# Nanobody replacements against an Apatococcus guanylate cyclase domain-containing protein

The target is a guanylate cyclase domain-containing protein from Apatococcus.

Target sequence: MGSRGASVRSVTMAVLYARHAPGTLKASVMGLVDDEVTLVMTDIEGSTSLWEWNDKVMDQALTIHDSILRSMLGKHYGFEVTTEGDAFTMVFHDAIDAVHWALATQIALLQAPWPSPLLEHPKACEEWYEGEDGSHLLFRGIRVRMAINTGKPSCVSAHKVTRQLEYSGSVVELTEALTSLPSGGQVMLGALAAERVAGRLRDIVLMSSHKRRRLDAMRHVLVSGDISLLDGS

Starting nanobody, numbered sequentially: QVQLVESGGGLVQAGDSLRLSCAASGRTFDILFLGWFRQAPGKERERVASIYIAGGGTDYADSVKGRFTISRDNAKRTLYLQMNTLKPEDTAVYYCAAFTSDGNWYWGQGTQVTVSS

Predicted structure:
Amino acid sequence: MGSRGASVRSVTMAVLYARHAPGTLKASVMGLVDDEVTLVMTDIEGSTSLWEWNDKVMDQALTIHDSILRSMLGKHYGFEVTTEGDAFTMVFHDAIDAVHWALATQIALLQAPWPSPLLEHPKACEEWYEGEDGSHLLFRGIRVRMAINTGKPSCVSAHKVTRQLEYSGSVVELTEALTSLPSGGQVMLGALAAERVAGRLRDIVLMSSHKRRRLDAMRHVLVSGDISLLDGS
Amino acid sequence: QVQLVESGGGLVQAGDSLRLSCAASGRTFDILFLGWFRQAPGKERERVASIYIAGGGTDYADSVKGRFTISRDNAKRTLYLQMNTLKPEDTAVYYCAAFTSDGNWYWGQGTQVTVSS
Repeated sequence: MGSRGASVRSVTMAVLYARHAPGTLKASVMGLVDDEVTLVMTDIEGSTSLWEWNDKVMDQALTIHDSILRSMLGKHYGFEVTTEGDAFTMVFHDAIDAVHWALATQIALLQAPWPSPLLEHPKACEEWYEGEDGSHLLFRGIRVRMAINTGKPSCVSAHKVTRQLEYSGSVVELTEALTSLPSGGQVMLGALAAERVAGRLRDIVLMSSHKRRRLDAMRHVLVSGDISLLDGS
Repeated sequence: QVQLVESGGGLVQAGDSLRLSCAASGRTFDILFLGWFRQAPGKERERVASIYIAGGGTDYADSVKGRFTISRDNAKRTLYLQMNTLKPEDTAVYYCAAFTSDGNWYWGQGTQVTVSS
């Protein structure tokens, strides 16, 4: 039962606001961190060689990349933590939202209007897979590695200058380590993140209005640890 | 969501000029790319001219460079394609397209351009 005097609409708005707000505000105020978060870290595969090849084309490509990643965050209840060059760190309250963001973003990157010179480069050209059910687009444009990991940070604080939340602890270090394992276009889930979304990945695909594109993107999902969690999905 | 409506197509003679217009309507969102595409019978749709809204300027297919000019009027929410020195090879259905920051493409219904020799 909601508070005395609060309408059902008022209680619903408070719950929705808490989900959309950056995590761990309560922990920061209390000086303790007791809520888990899901971090997503990204990196462009081969970005150094692409910058050296043609910095004007790559500047255009990075602008498209950054716009897609950022606009998808709000849609999926994510928050940007830091960005260093082409490497983004993002936080989500719920691991399923992070997976939704990652899959939607990978699809959007494949469909993006990349500059024509970029699509001629071996590290960004189209690559197709011929399967029994037809041709499937695997790569097109900038290839982004993504790692998703769930855990409790050891500290969450607001940066005095930028006012952005900062996260520390093994969850950050482990997510950084996971980011180097997938290839561009792939999404790596840490074991706990995979556990949190087990049984839900099939629902993600079935609820999407772009079912075919979501199924194609699922071929790039990798899981660190027990593969049986994906079979239960 | 964006609705795009092309106009200005028609039948012209080789060497003539024609201007296509594309009116955009619908909910406001960030547009990353605006462009004109065309599809001739039996061929794949190809990019003709494009505007990258952030940091990008314009780009043209080699077959139309120097003859076609893409432009936009933000106040009228309209994209234009000025086509000069038209050739029979330019005969196609021309489509206006937008790619938005939420990862979606929006397409117009197309307008026929026919260039007789």

All structures, and all verdicts on whether binding rises, falls or holds, are computed rather than measured.

## Phe99 to Arg

It would seem that Phe99 to Arg leaves predicted affinity far lower. In the binder's CDR3, Phe99 rests against the target's Ile68, Gln111, Ala112 and Pro113. With Arg, no reliable binding pose emerges, probably because this largely nonpolar patch cannot compensate for burying a charge. The starting nanobody remains the parent sequence.

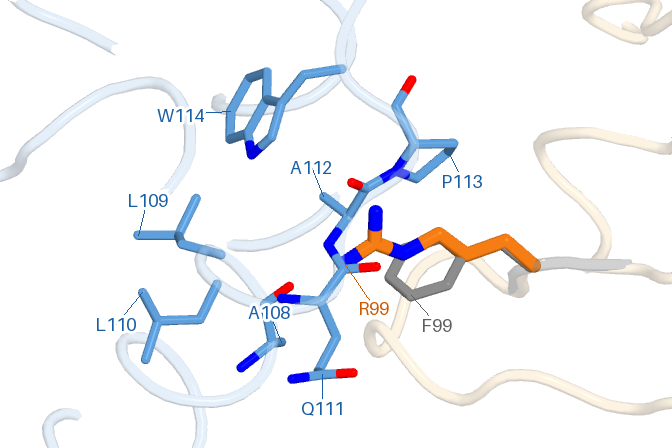
Phe99 (gray) to Arg (orange), overlaid on the parent's pose, with target residues Ala108 through Trp114 in blue. These views use one predicted model apiece and draw its polar contacts as dashes; the discussion ignores those that don't recur across predictions.

## Trp105 to Lys

With Trp105 to Lys, predicted affinity worsens sharply, and the replacement is dropped. This CDR3 tryptophan lies against target Pro113 and hydrogen-bonds to the backbone of target Gln111. The Lys design cannot be placed with confidence. Lysine can donate a hydrogen bond, but presumably cannot stand in for a flat ring covering proline.

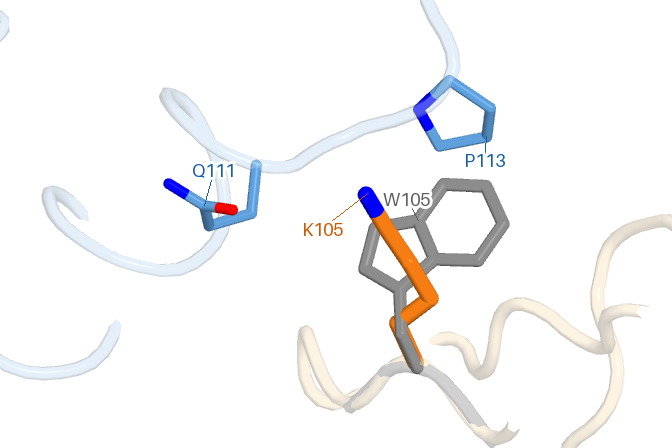
Trp105 to Lys, overlaid on the parent's pose, beside target Gln111 and Pro113.

## Leu32 to Tyr

For modelled binding, Leu32 to Tyr is very harmful. Leu32, in CDR1, sits against Ser67 on a target helix, whereas the Tyr design has no dependable pose. A long, rigid ring may be too bulky this close to the helix, and the parent sequence keeps Leu.

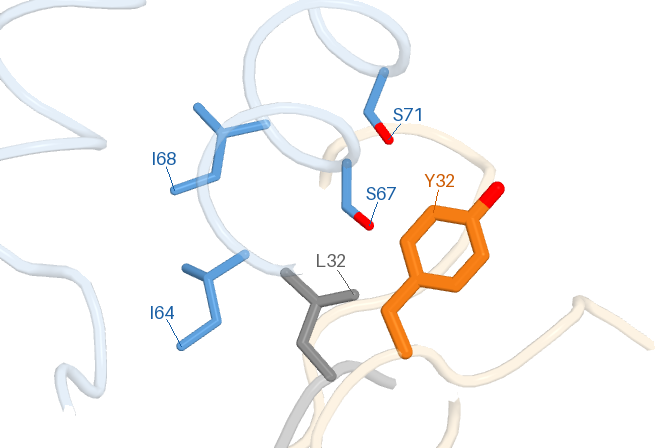
Leu32 to Tyr near target Ile64, Ser67, Ile68 and Ser71.

## Trp105 to Leu

For the binder carrying Trp105 to Leu, predicted association is strongly disfavored relative to the parent sequence. Leucine has neither the NH that bonds to target Gln111 nor the broad face that meets Pro113, and the complex becomes uncertain. Taken with the Lys design, this suggests that neither a donor nor hydrophobicity alone is enough. Trp stays.

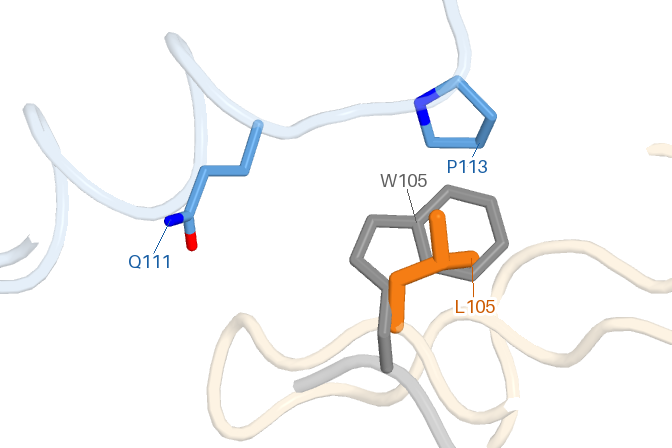
Trp105 to Leu beside target Gln111 and Pro113.

## Tyr52 to Trp

Checked in silico, Tyr52 to Trp looks like a downgrade and is not kept. Tyr52, in CDR2, contacts target Ile64, but Trp gives no trustworthy arrangement to compare. Both are aromatic, so the size or shape of the double ring is a plausible culprit.

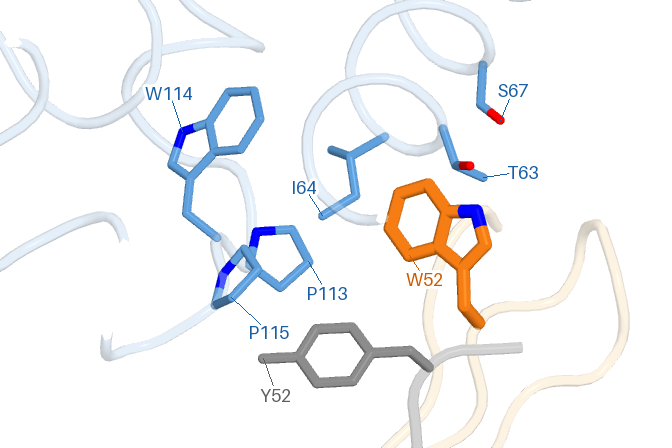
Tyr52 to Trp with target Thr63, Ile64, Ser67 and Pro113 through Pro115.

## Phe33 to Ile

Phe33 to Ile seems to leave predicted affinity about where it was. In CDR1, Phe33 contacts target Pro113, while Ile reaches both Pro113 and Ile64 in a shifted pose. Binder Leu32 moves from target Ser67 to Thr63, binder Arg47 bonds to target Ser116, and binder Tyr52 meets target Pro115. Meanwhile, binder Phe99 loses target Gln111 and Ala112. The gains and losses may cancel, and the parent sequence is unchanged.

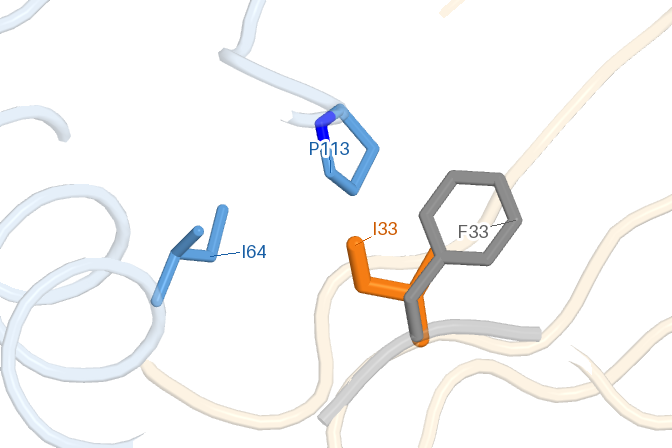
Phe33 to Ile near target Ile64 and Pro113, with the parent overlaid on the new pose.

## Phe99 to Gln

Next is Phe99 to Gln: computed affinity falls steeply, so Phe stays. No convincing pose replaces the ring's packing across target Ile68 and Gln111 through Pro113. Because glutamine is neutral, charge alone is unlikely to explain the Arg result, and the loss of nonpolar surface fits both designs.

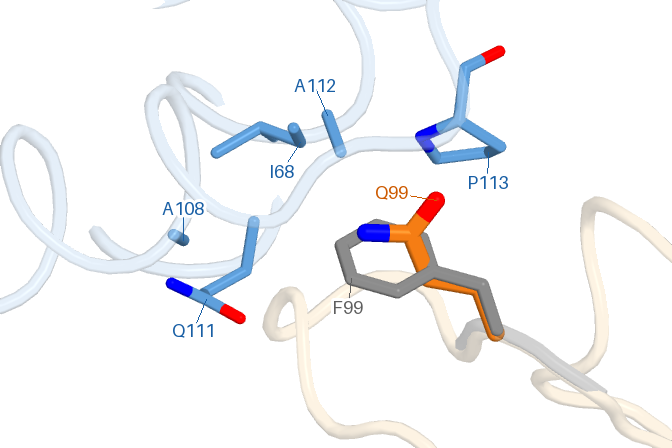
Phe99 to Gln, overlaid on the parent's pose, with target Ile68, Ala108 and Gln111 through Pro113.

## Phe99 to Glu

For predicted binding, Phe99 to Glu is highly damaging and is discarded. The binder's placement is again unresolved. A carboxylate would likely be costly to strip of water between target Ile68 and Pro113, where the phenyl ring sits.

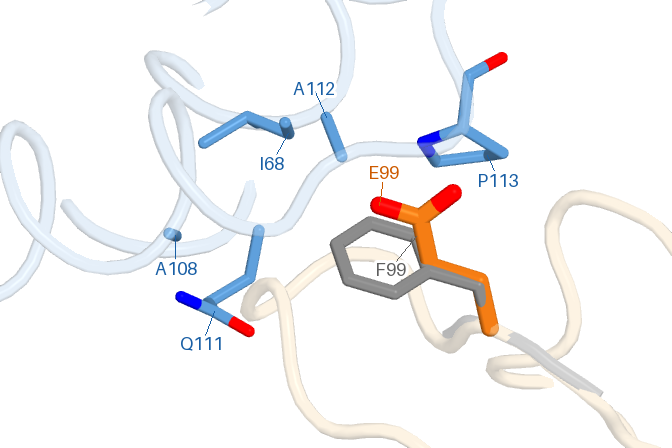
Phe99 to Glu, overlaid on the parent's pose, among target Ile68, Ala108 and Gln111 through Pro113.

## Tyr52 to Met

With Tyr52 to Met, modelled association is on par with the parent sequence. Met preserves the contact with target Ile64 and adds Thr63, while binder Ser101 gains a hydrogen bond to target Lys75. A flexible, unbranched chain can apparently substitute for the ring, but the added contacts bring no clear advantage, so Tyr stays.

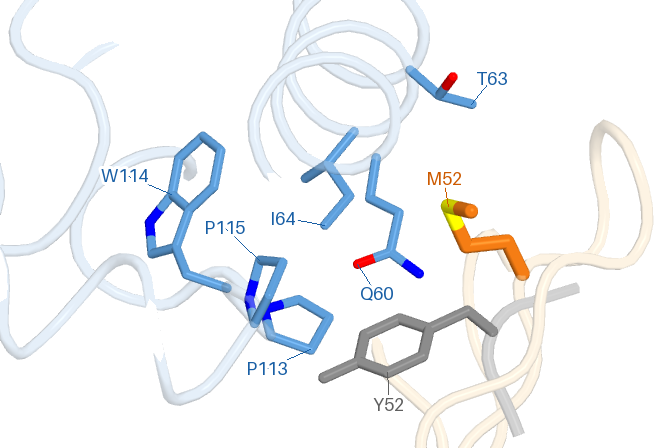
Tyr52 to Met with target Gln60, Thr63, Ile64 and Pro113 through Pro115.

## Leu32 to Pro

In silico, Leu32 to Pro looks like a major upgrade. Where Leu meets target Ser67, Pro meets both Ser67 and Ile64, and binder Ser101 gains a hydrogen bond to that same serine. The compact ring probably fits the helix surface in a way that bulky Tyr cannot, and it may also steady CDR1 by restricting the backbone. Pro32 joins the parent sequence.

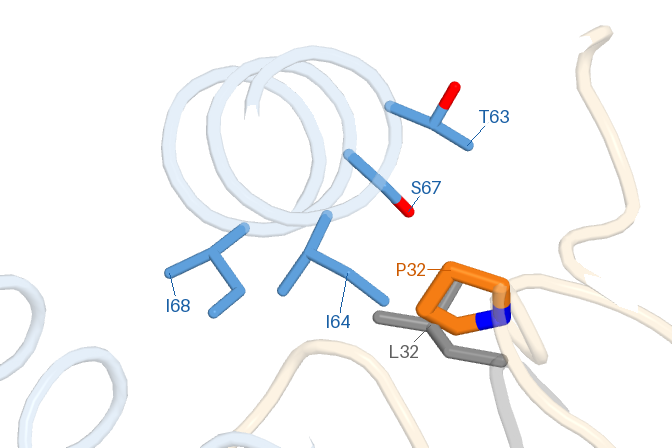
Leu32 to Pro beside target Thr63, Ile64, Ser67 and Ile68.

## Ala54 to His

It would seem that Ala54 to His leaves predicted affinity higher. In CDR2, Ala only grazes target Thr63, and His only brushes Thr63 and Ser67, so direct contact explains little.

The benefit may be indirect. Binder Asp30 gains a hydrogen bond to target Ser67, binder Tyr52 reaches target Pro115, and binder Ser101 switches its hydrogen bond from target Ser67 to Ser71. His54 is carried forward with Pro32.

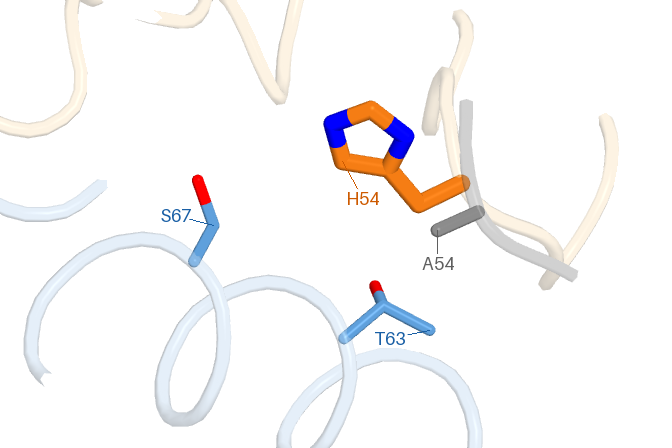
Ala54 to His near target Thr63 and Ser67.

## Tyr52 to Leu

With Tyr52 to Leu, expected affinity worsens greatly, and Tyr is retained. Tyr now spans target Gln60, Ile64 and Pro115, but Leu loses Pro115. Binder Pro32 also comes away from target Ile64, and binder Ser101 from target Ser67. Short, branched Leu may lack the reach of Tyr or the adaptability of Met, although Met was tried in an earlier parent sequence.

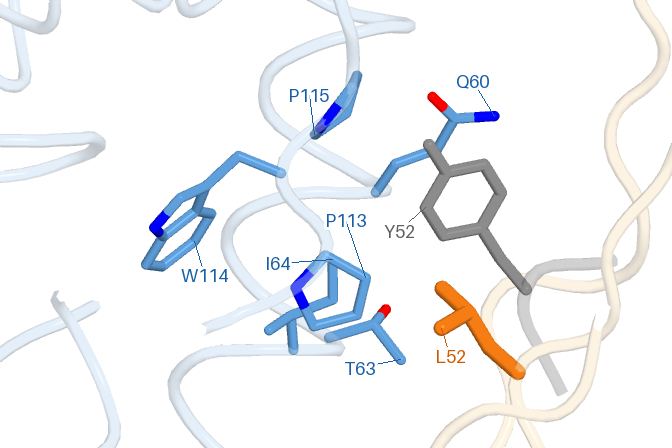
Tyr52 to Leu with target Gln60, Thr63, Ile64 and Pro113 through Pro115.

## Phe99 to Arg, alongside Pro32 and His54

For computed binding, Phe99 to Arg is very harmful in this parent sequence too, and is rejected. Phe still covers target Ile68 and Gln111 through Pro113, while Arg yields no credible pose. The gains elsewhere apparently cannot make up for losing that packing.

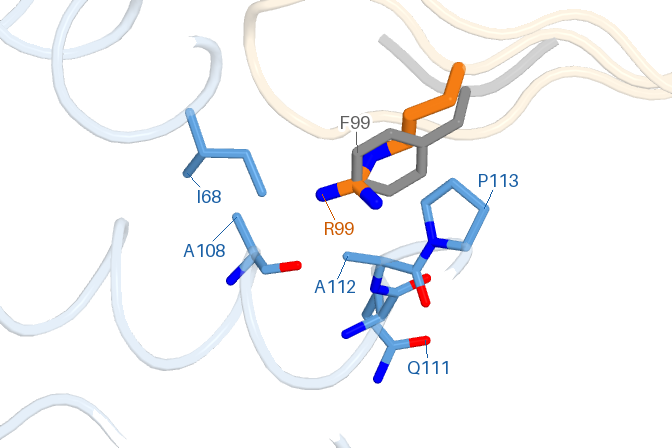
Phe99 to Arg, overlaid on the parent's pose, near target Ile68, Ala108 and Gln111 through Pro113.

## Gly55 to Asn

For the binder carrying Gly55 to Asn, predicted association is heavily disfavored, so Gly stays. This CDR2 glycine skims target Thr63, while Asn makes only glancing contact with target Asp59 and Gln60. Binder Gly56 loses its backbone hydrogen bond to target Gln60, though binder Tyr52 gains a bond to the backbone of target Pro113. Glycine may permit a turn that a side chain distorts.

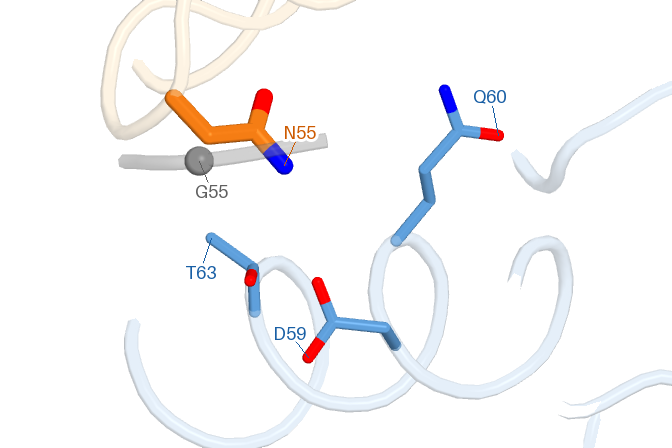
Gly55 to Asn beside target Asp59, Gln60 and Thr63.

## Phe29 to Leu

Checked computationally, Phe29 to Leu looks like a wash. Phe29, in CDR1, leans on target Lys75, whereas Leu makes no lasting contact. The hydrogen bond from binder Asp30 to target Ser67 also disappears, which suggests that neither interaction contributes much. The parent sequence keeps Phe.

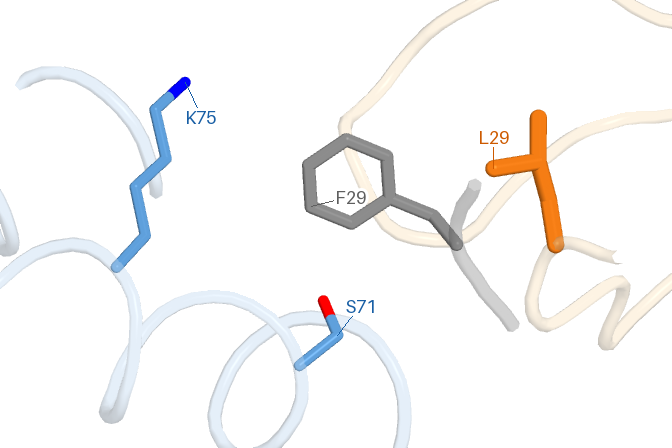
Phe29 to Leu near target Ser71 and Lys75.

## Ser101 to Lys

Ser101 to Lys appears to leave modelled affinity much lower and is not kept. In CDR3, Ser101 nestles against target Ser67 and hydrogen-bonds to Ser71, while Lys scarcely meets Ser67.

The pose shifts, costing binder Asp30 its bond to target Ser67 and binder Pro32 its contacts with target Ile64 and Ser67. New hydrogen bonds reach the target backbone, from binder Tyr52 to Pro113 and Trp114 and from binder Asp59 to Ser116. Lysine is probably too long here and pushes the binder off the helix.

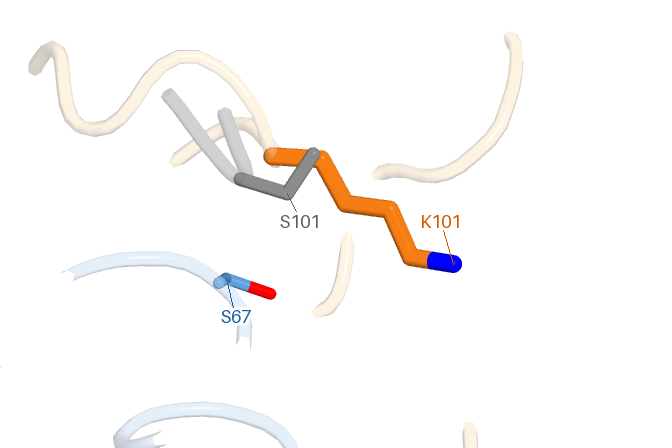
Ser101 to Lys beside target Ser67, with the parent overlaid on the new pose.

## Gly55 to Val

With Gly55 to Val, predicted affinity drops sharply, and Gly is retained. Val sits against target Gln60 and Thr63, where Gly hardly reaches Thr63. Yet, as with Asn, binder Gly56 loses its bond to target Gln60 while binder Tyr52 gains one to the backbone of target Pro113. The same trade with polar and nonpolar side chains points toward loop geometry as the cause.

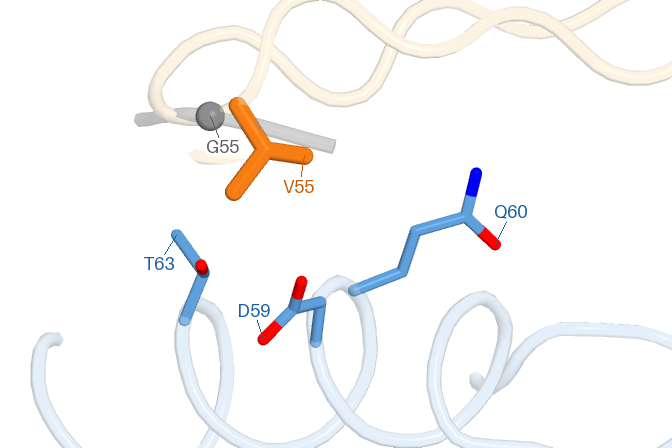
Gly55 to Val beside target Asp59, Gln60 and Thr63.

## The best design and what the target wants

The best design carries Leu32 to Pro and Ala54 to His. It has a confidently modelled interface and is predicted to bind far better than the start.

Final sequence: QVQLVESGGGLVQAGDSLRLSCAASGRTFDIPFLGWFRQAPGKERERVASIYIHGGGTDYADSVKGRFTISRDNAKRTLYLQMNTLKPEDTAVYYCAAFTSDGNWYWGQGTQVTVSS

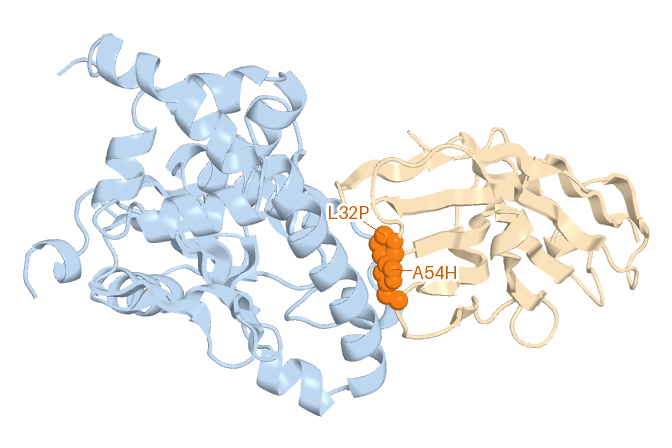
The whole final complex, with the target pale blue, the binder pale orange, and binder Pro32 and His54 as orange spheres.

The predictions favor a binder that bridges the target's helical face from Gln60 to Ser71 and its stretch from Gln111 to Pro115. Binder Phe99 and Trp105 appear to be the anchors, the first supplying a nonpolar ring and the second a broad ring with a hydrogen-bond donor. Against the helix, the preference is for compact binder residues: Pro at 32 and hydrogen-bonding Ser at 101.

In CDR2, the predictions favor His at 54, Gly at 55 and Tyr at 52, where Met is comparable in the starting background. CDR1 shows some freedom, tolerating Leu at 29 and Ile at 33.

They argue against polar or charged residues at binder position 99, Lys or Leu at 105, Trp or Leu at 52, bulk at 32 or 101, and adding a side chain at 55. Extra contacts alone are a poor guide, since several designs gain them with no predicted benefit.